# Swaps in a minibinder against a Clostridia YlbF family regulator

Target, a YlbF family regulator from Clostridia: MHNVFAKTRELADAIMQSEIYHQMRAAEEKAMKNPEASAILGEYMEAKGAVEMLLQSGDPDPAALKELSEKMDNCQERLQLIDEIVQLTQTREAFGNLIGQINQLLRFIVSGQVDDGGCGGSCDSCGSCDSCGGCSH

Starting binder, 66 residues: SPRLRYAYFIFLNQGKYKGERRRLRRALREAERRGDPEAAKETLIAILRLMLRSDEEAEREFRSEQ

This is the structural model for those sequences.
Amino acid sequence: MHNVFAKTRELADAIMQSEIYHQMRAAEEKAMKNPEASAILGEYMEAKGAVEMLLQSGDPDPAALKELSEKMDNCQERLQLIDEIVQLTQTREAFGNLIGQINQLLRFIVSGQVDDGGCGGSCDSCGSCDSCGGCSH
Amino acid sequence: SPRLRYAYFIFLNQGKYKGERRRLRRALREAERRGDPEAAKETLIAILRLMLRSDEEAEREFRSEQ
């Protein structure tokens, strides 16, 4: 048991020293320093707060809902035009793929499939990973 | 700042549901095109509730990382 934890810590250290981890952390710092991105996120969060209050009213005005929804969409579209946000999205996806590969190996051990490397776990059906629960890291 | 990190975390989690939001947006446009205001309102609320559920999920995950 102590050896398993020691090797797990070594794996975590290797992950944190990887190029993709550093690229992701650097992209996070650049995104947080971009004032245009920060302003658009503020607009998004403001519109989101207004939606929360409007939906609590019980009979929300559809014109108000539509206007707020379009503002949130506009914010998302504008953010995706900013290079630092695109890089952040891409590097987090790449890091997620690394973590997914590690988890797939670990799942192979738990499933008891040691002879052919085939994985029949339900998380493998996450071809549309945008909505896959439990495997989307 | 912590608030900016939180906002980015919320925004990035919305990407998990991009496909479902797009499907609902199509349904909304179809309801509007055929002049069905009840369906349009219900679909619009569904879109917004999906976005709020994504944010609640992200908020729980963000707190566990803090």

The site is mostly helical. Binder helix 1 covers a hydrophobic patch around target Leu41, Met45 and Ile85, while helix 2 lies against target Val51, Leu55, Leu65 and Met72. Target Lys48, Asp59, Lys66 and Asp73 form salt bridges with the binder.

Every structure and effect on binding here is a model's informed guess, not a measurement. Each candidate is built on the current lead, initially the starting binder.

## 1. Binder positions 8 and 17

The candidate has isoleucine in place of Tyr8 and glutamate in place of Tyr17. Tyr8 touches target Ala31, Met32, Leu41 and Ile85 and hydrogen-bonds to the Ala31 backbone; Tyr17 has no consistent partner.

Relative to the current lead, the pair makes a poorer predicted binder and is dropped. Ile8 reaches only target Met32 and Leu41, and Glu17 stays unengaged. Losing tyrosine's reach and hydroxyl is the likelier cause, though neither swap is isolated.

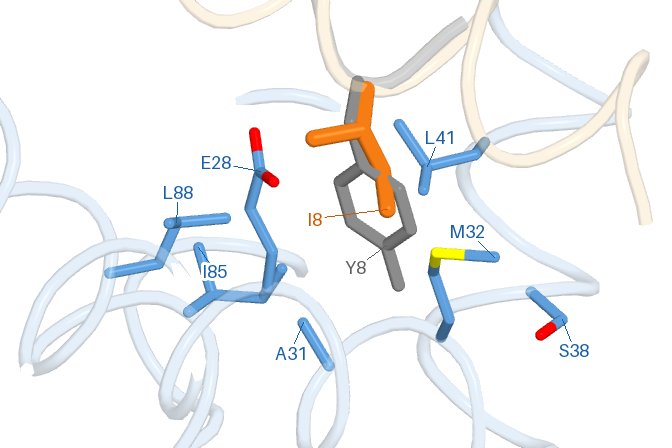
Isoleucine (orange) in place of binder Tyr8 (gray), with target residues including Ala31, Met32, Leu41 and Ile85 in blue. The close-ups each come from a single predicted structure, whose polar contacts are dashed; some don't hold up in repeat predictions, and the text doesn't count them.

## 2. Binder position 51

The swap is phenylalanine in place of Met51, which rests against target Tyr44 and Met72.

Introducing it raises predicted affinity, and this candidate becomes the current lead. Phe51 keeps the same partners, while target Tyr44 gains packing from binder Gln14 and a hydrogen bond from binder Asp55. The benefit may come from how the neighbours settle around Tyr44.

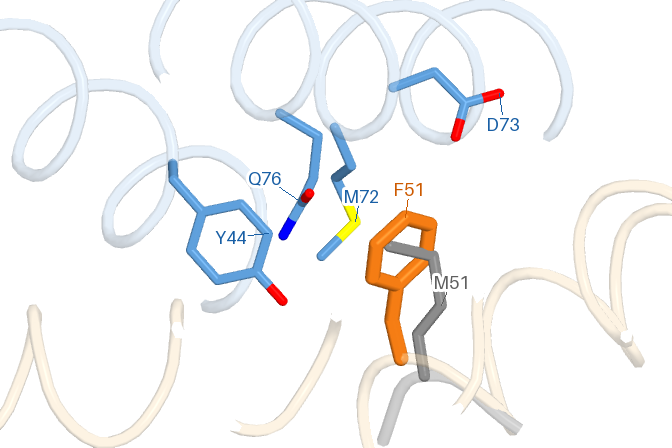
Phenylalanine in place of binder Met51, with target Tyr44, Met72, Asp73 and Gln76.

## 3. Binder positions 15 and 51

Asparagine goes in place of Gly15, which has no regular contact, and tryptophan in place of Phe51, which meets target Tyr44 and Met72.

The modelled interface is likely as good as that of the current lead, which stays. Trp51 extends to target Asp73 and Gln76, and Asn15 grazes target Gln76, Gln80 and Thr89. Binder Phe11 loses target Gln80 and Ile85, perhaps cancelling the gains.

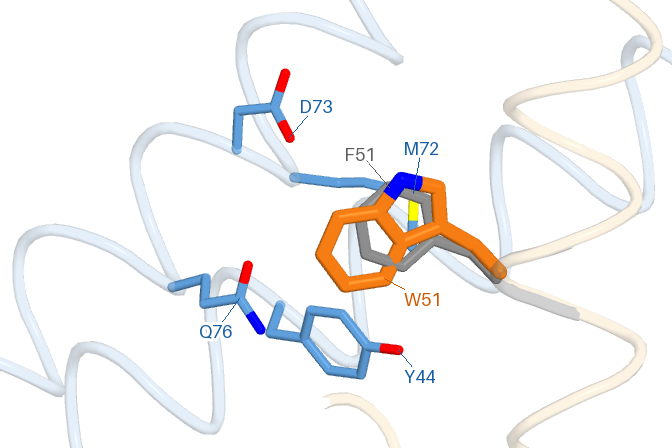
Tryptophan in place of binder Phe51, with target Tyr44, Met72, Asp73 and Gln76.

## 4. Binder position 15

This candidate carries arginine in place of Gly15, which has no lasting target contact.

With arginine in, predicted affinity holds, and the lead is unchanged. Arg15 reaches target Thr89, but a flexible side chain on a polar surface probably adds little.

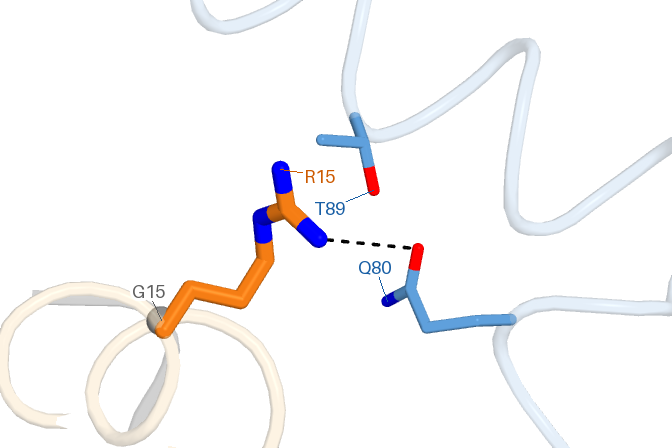
Arginine in place of binder Gly15, with target Gln80 and Thr89.

## 5. Binder positions 41 and 49

The swaps are asparagine in place of Lys41 and tyrosine in place of Arg49. Lys41 forms a salt bridge with target Asp59, hydrogen-bonds to the Pro60 backbone and lies against Pro60 and Pro62. Arg49 touches target Leu55.

This variant is predicted to bind worse and is set aside. Tyr49 keeps target Leu55, but Asn41 retains only Pro62, and binder Ile45 loses target Leu55 and Leu65. Short, neutral asparagine probably cannot hold the acidic loop, although Tyr49 may share the blame.

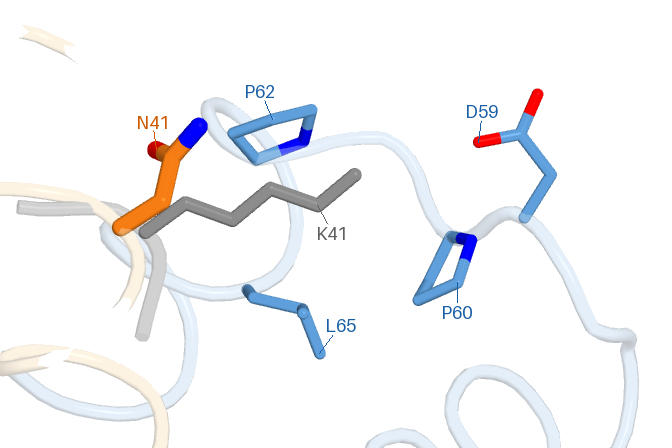
Asparagine in place of binder Lys41, with target Asp59, Pro60, Pro62 and Leu65.

## 6. Binder positions 6 and 51

Histidine goes in place of Tyr6, which skims target Met45 and Lys48, and valine in place of Phe51, which sits on target Tyr44 and Met72.

The change hurts predicted binding and is not kept. His6 has no stable contact, Val51 hardly reaches its partners, and binder Gln14 loses its hydrogen bond to target Tyr44. Loosening around Tyr44 may matter, but either swap could be responsible.

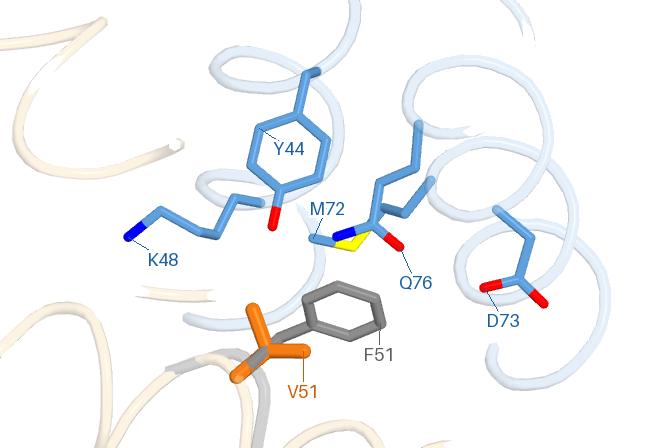
Valine in place of binder Phe51, with target Tyr44, Lys48 and Met72.

## 7. Binder positions 47 and 51

The candidate has leucine in place of Ile47, which brushes target Ser69, and tryptophan in place of Phe51, which contacts target Tyr44 and Met72.

Relative to the current lead, these swaps make an equivalent predicted binder, so the lead stands. Leu47 remains peripheral. Trp51 adds target Gln76 while binder Phe11 again loses target Gln80 and Ile85, suggesting that the larger ring merely redistributes packing.

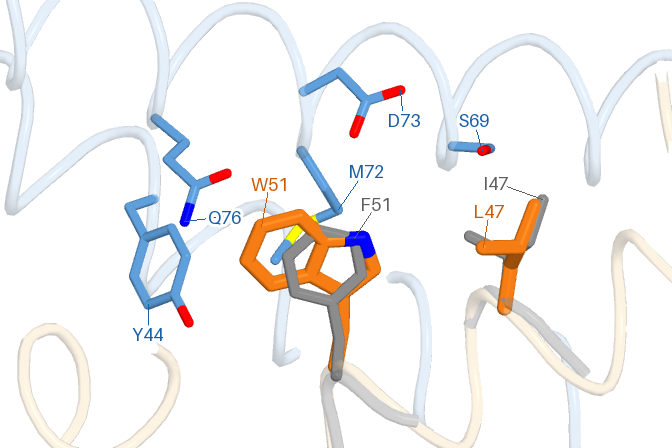
Tryptophan in place of binder Phe51 and leucine in place of Ile47, with target Tyr44, Ser69, Met72 and Gln76.

## 8. Binder positions 9 and 51

Methionine goes in place of both Phe9, which lightly touches target Arg92, and Phe51, which lies against target Tyr44 and Met72.

Introducing the pair lowers computed affinity, and neither is kept. Met9 is unengaged. Met51 has the same partners as Phe51, but target Tyr44 loses the Gln14 packing and Asp55 hydrogen bond that the binder gained in candidate 2. That reversal points to position 51, without excluding Met9.

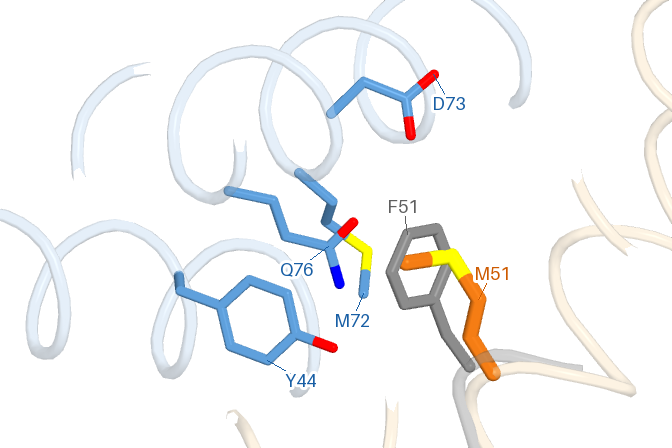
Methionine in place of binder Phe51, with target Tyr44, Met72, Asp73 and Gln76.

## 9. Binder position 55

The swap is alanine in place of Asp55, which hydrogen-bonds to target Tyr44, forms a salt bridge with target Lys48 and rests against both.

The modelled interface is likely better than that of the current lead, and this candidate takes over. Ala55 simply touches target Lys48. Further off, binder Tyr8 leaves target Ala31 to hydrogen-bond with the side chain and backbone of target Thr89. Aspartate's polar bonds may not have repaid the cost of shedding water, or the gain may come through the Tyr8 shift.

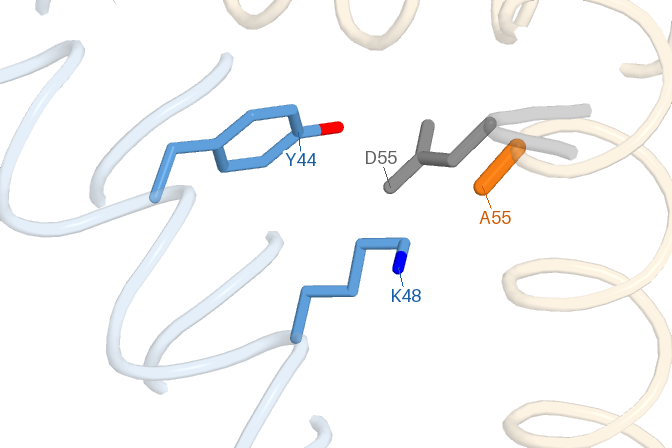
Alanine in place of binder Asp55, with target Tyr44 and Lys48.

## 10. Binder positions 25 and 49

Tyrosine goes in place of Arg25 and asparagine in place of Arg49. Arg25 hydrogen-bonds to target Ser69 and forms a salt bridge with target Asp73; Arg49 grazes target Leu55.

With both in, predicted affinity falls, and the lead stays. Tyr25 hydrogen-bonds to target Asp73 and the Ser69 backbone, and Asn49 still grazes Leu55. Binder Tyr8 loses its bonds to target Thr89, so the cost may lie in a wider shift caused by either swap.

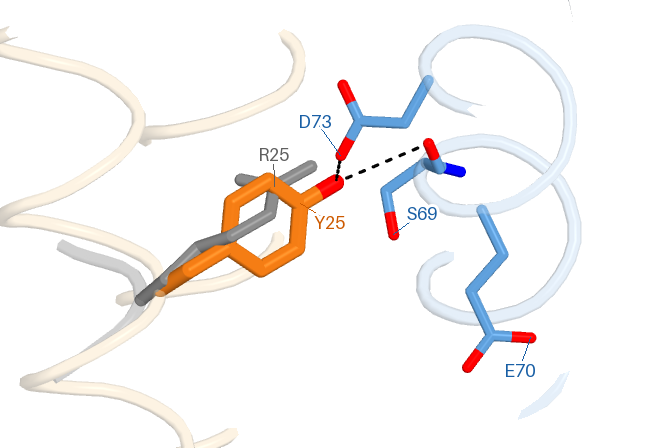
Tyrosine in place of binder Arg25, with target Ser69, Glu70 and Asp73.

## 11. Binder position 25

This candidate has methionine in place of Arg25, the partner of target Ser69 and Asp73.

The change is neutral for predicted binding and is not carried forward. Met25 makes no persistent contact, but binder Arg21 takes over the hydrogen bond to Ser69 and the salt bridge with Asp73. This backup probably makes Arg25 dispensable.

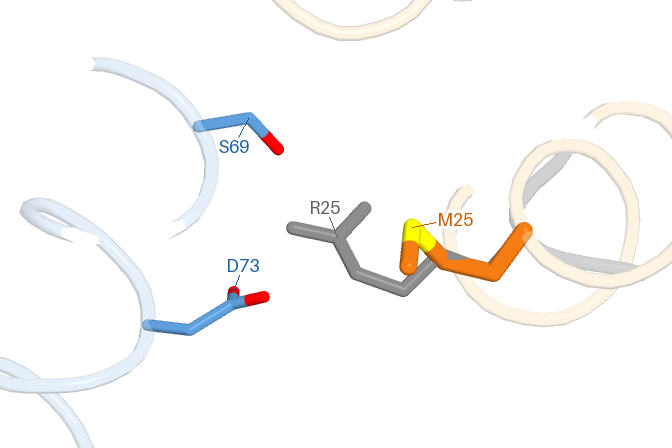
Methionine in place of binder Arg25, with target Ser69 and Asp73.

## 12. Binder positions 5 and 14

The swaps are lysine in place of Arg5 and methionine in place of Gln14. Arg5 forms a salt bridge with target Glu28, near the like charges of target Arg25 and Arg92. Gln14 touches target Gln76.

This variant is expected to bind worse and is dropped. Lys5 disengages, while Met14 spreads over target Tyr44, Gln76 and Leu79. Binder Tyr8 loses target Ile85 and its Thr89 bonds. The added packing apparently cannot offset these losses, though the swaps are not separated.

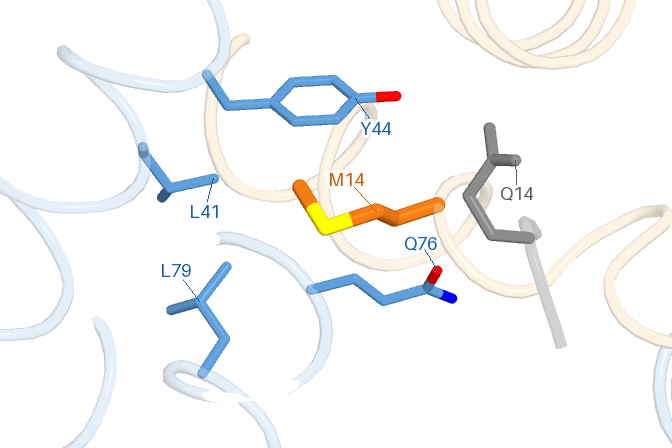
Methionine in place of binder Gln14, with target Leu41, Tyr44, Gln76 and Leu79.

## 13. Binder position 44

Tryptophan goes in place of Leu44, which nestles against target Leu65 and Lys66.

Relative to the current lead, this makes a far poorer predicted binder, and leucine stays. Trp44 keeps those partners and adds target Ser69, but binder Ile10 loses target Tyr44 and Lys48, and binder Tyr8 loses target Arg92. The bulky ring plausibly pushes the binder out of position.

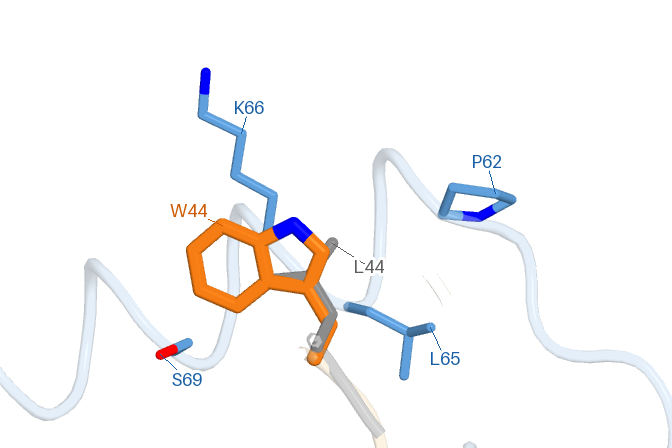
Tryptophan in place of binder Leu44, with target Pro62, Leu65, Lys66 and Ser69.

## 14. Binder positions 6 and 9

The candidate carries leucine in place of Tyr6, which contacts target Met45, and arginine in place of Phe9, which contacts target Arg92.

Introducing the pair raises predicted affinity, making this the current lead. Leu6 only skims Met45, and Arg9 lies against Arg92 despite their like charges. Binder Arg5 moves away from target Arg92 and gains target Met32, while binder Glu65 loses its salt bridge with Arg92. These contacts do not clearly explain the gain, and neither swap earns sole credit.

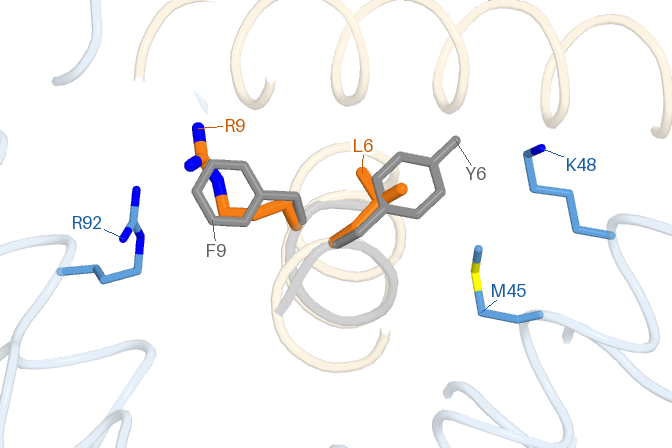
Arginine in place of binder Phe9 and leucine in place of Tyr6, with target Met45, Lys48 and Arg92.

## 15. Binder positions 10 and 51

Threonine goes in place of Ile10 and alanine in place of Phe51. Both old residues touch target Tyr44 and Lys48; Ile10 also meets target Met45, and Phe51 target Met72.

The modelled interface is likely worse than that of the current lead, which stays. Thr10 keeps Met45 and Lys48, and Ala51 scarcely reaches Met72. Neither now covers Tyr44, and that joint loss may be the cause.

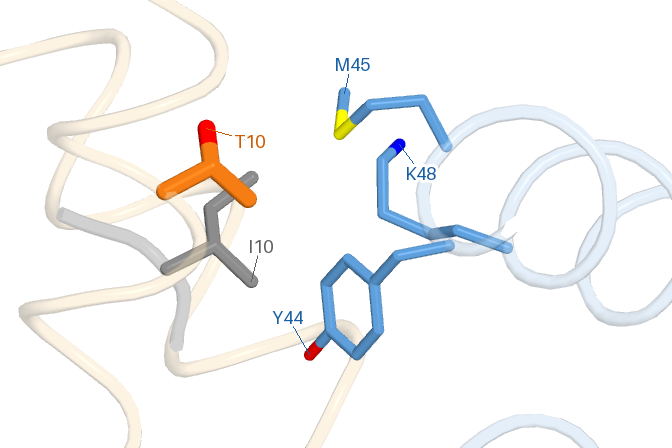
Threonine in place of binder Ile10, with target Tyr44, Met45 and Lys48.

## 16. Binder positions 44 and 45

The swaps are asparagine in place of Leu44, which touches target Leu65 and Lys66, and phenylalanine in place of Ile45, which touches target Leu55, Pro60 and Leu65.

With both in, predicted affinity holds, and the lead is unchanged. Each position keeps its partners, and Asn44 adds a hydrogen bond to target Ser69, while binder Lys41 loses target Pro60. Asparagine, close to leucine in size, may fit where tryptophan does not, though Phe45 could be compensating.

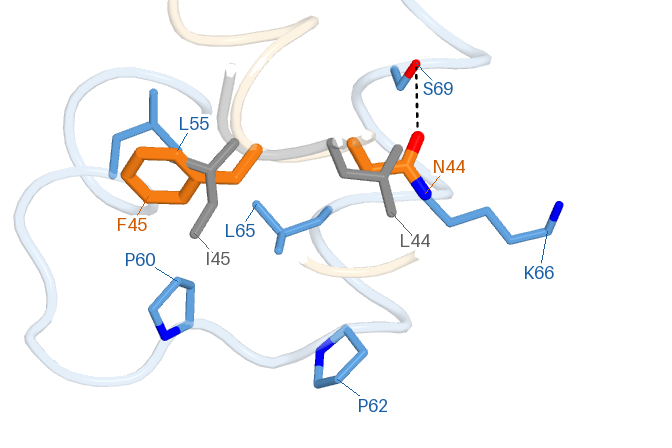
Asparagine in place of binder Leu44 and phenylalanine in place of Ile45, with target Leu55, Pro60, Leu65, Lys66 and Ser69.

## 17. Binder position 51

This candidate has serine in place of Phe51, which rests on target Tyr44, Lys48 and Met72.

The variant is predicted to bind about as well, and Phe51 stays. Ser51 only brushes Met72, so the contacts do not explain the tolerance. A large residue appears unnecessary here in this lead, which suggests that Thr10 contributes to the decline in candidate 15.

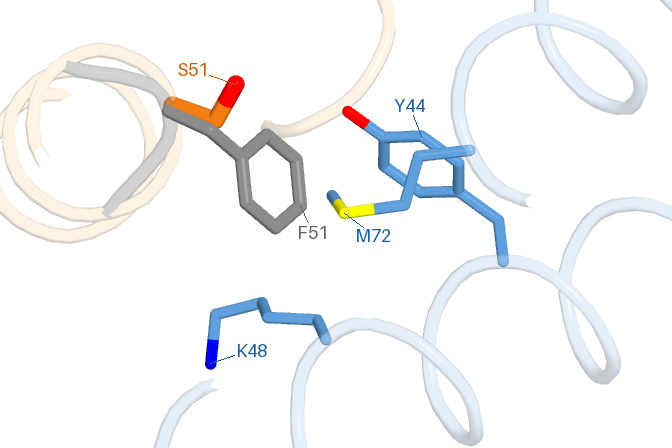
Serine in place of binder Phe51, with target Tyr44, Lys48 and Met72.

## The resulting binder

The best design is candidate 14: SPRLRLAYRIFLNQGKYKGERRRLRRALREAERRGDPEAAKETLIAILRLFLRSAEEAEREFRSEQ

It carries leucine in place of Tyr6, arginine in place of Phe9, phenylalanine in place of Met51 and alanine in place of Asp55. It is predicted to bind far better than the start, with a confidently modelled interface.

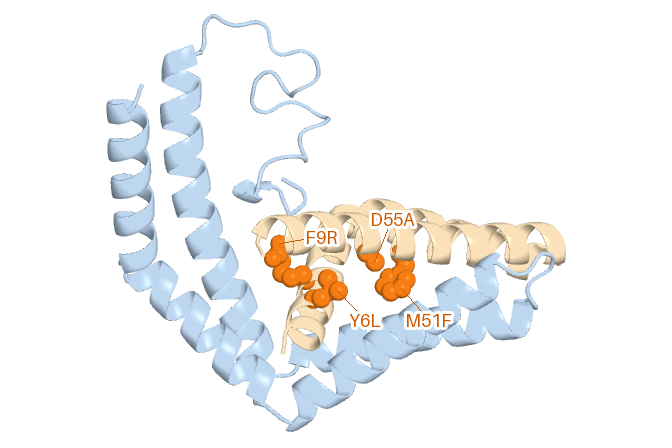
The whole final complex, with the target pale blue, the binder pale orange and the side chains that differ from the start as orange spheres.

## What the predictions favor

On binder helix 1, the predictions favor tyrosine at 8, whose ring lies on target Leu41, Ile85 and Leu88 and which hydrogen-bonds to target Thr89. Hydrophobic Ile10 and Phe11 of the binder cover target Tyr44 and its surroundings, although Phe11 is never varied. Leucine at 6 and arginine at 9 are favored as a pair. Binder Arg25 pairs with target Asp73, but binder Arg21 can apparently stand in.

On helix 2, they favor lysine at 41 for the target's Asp59 loop, a medium-sized residue at 44, and alanine over aspartate at 55. Hydrophobic residues at 45, 48 and 52 cover the patch around target Val51, Leu55 and Leu65, with the latter two positions untested. At 51, phenylalanine is preferred to methionine, yet tryptophan brings no evident gain and serine is tolerated in the final design.

The clearest thing to avoid is tryptophan's bulk at 44. Paired swaps also caution against shortening binder Tyr8, Ile10 or Lys41, and against replacing Arg5 and Gln14 together. Extra contact at position 15 brings no predicted benefit.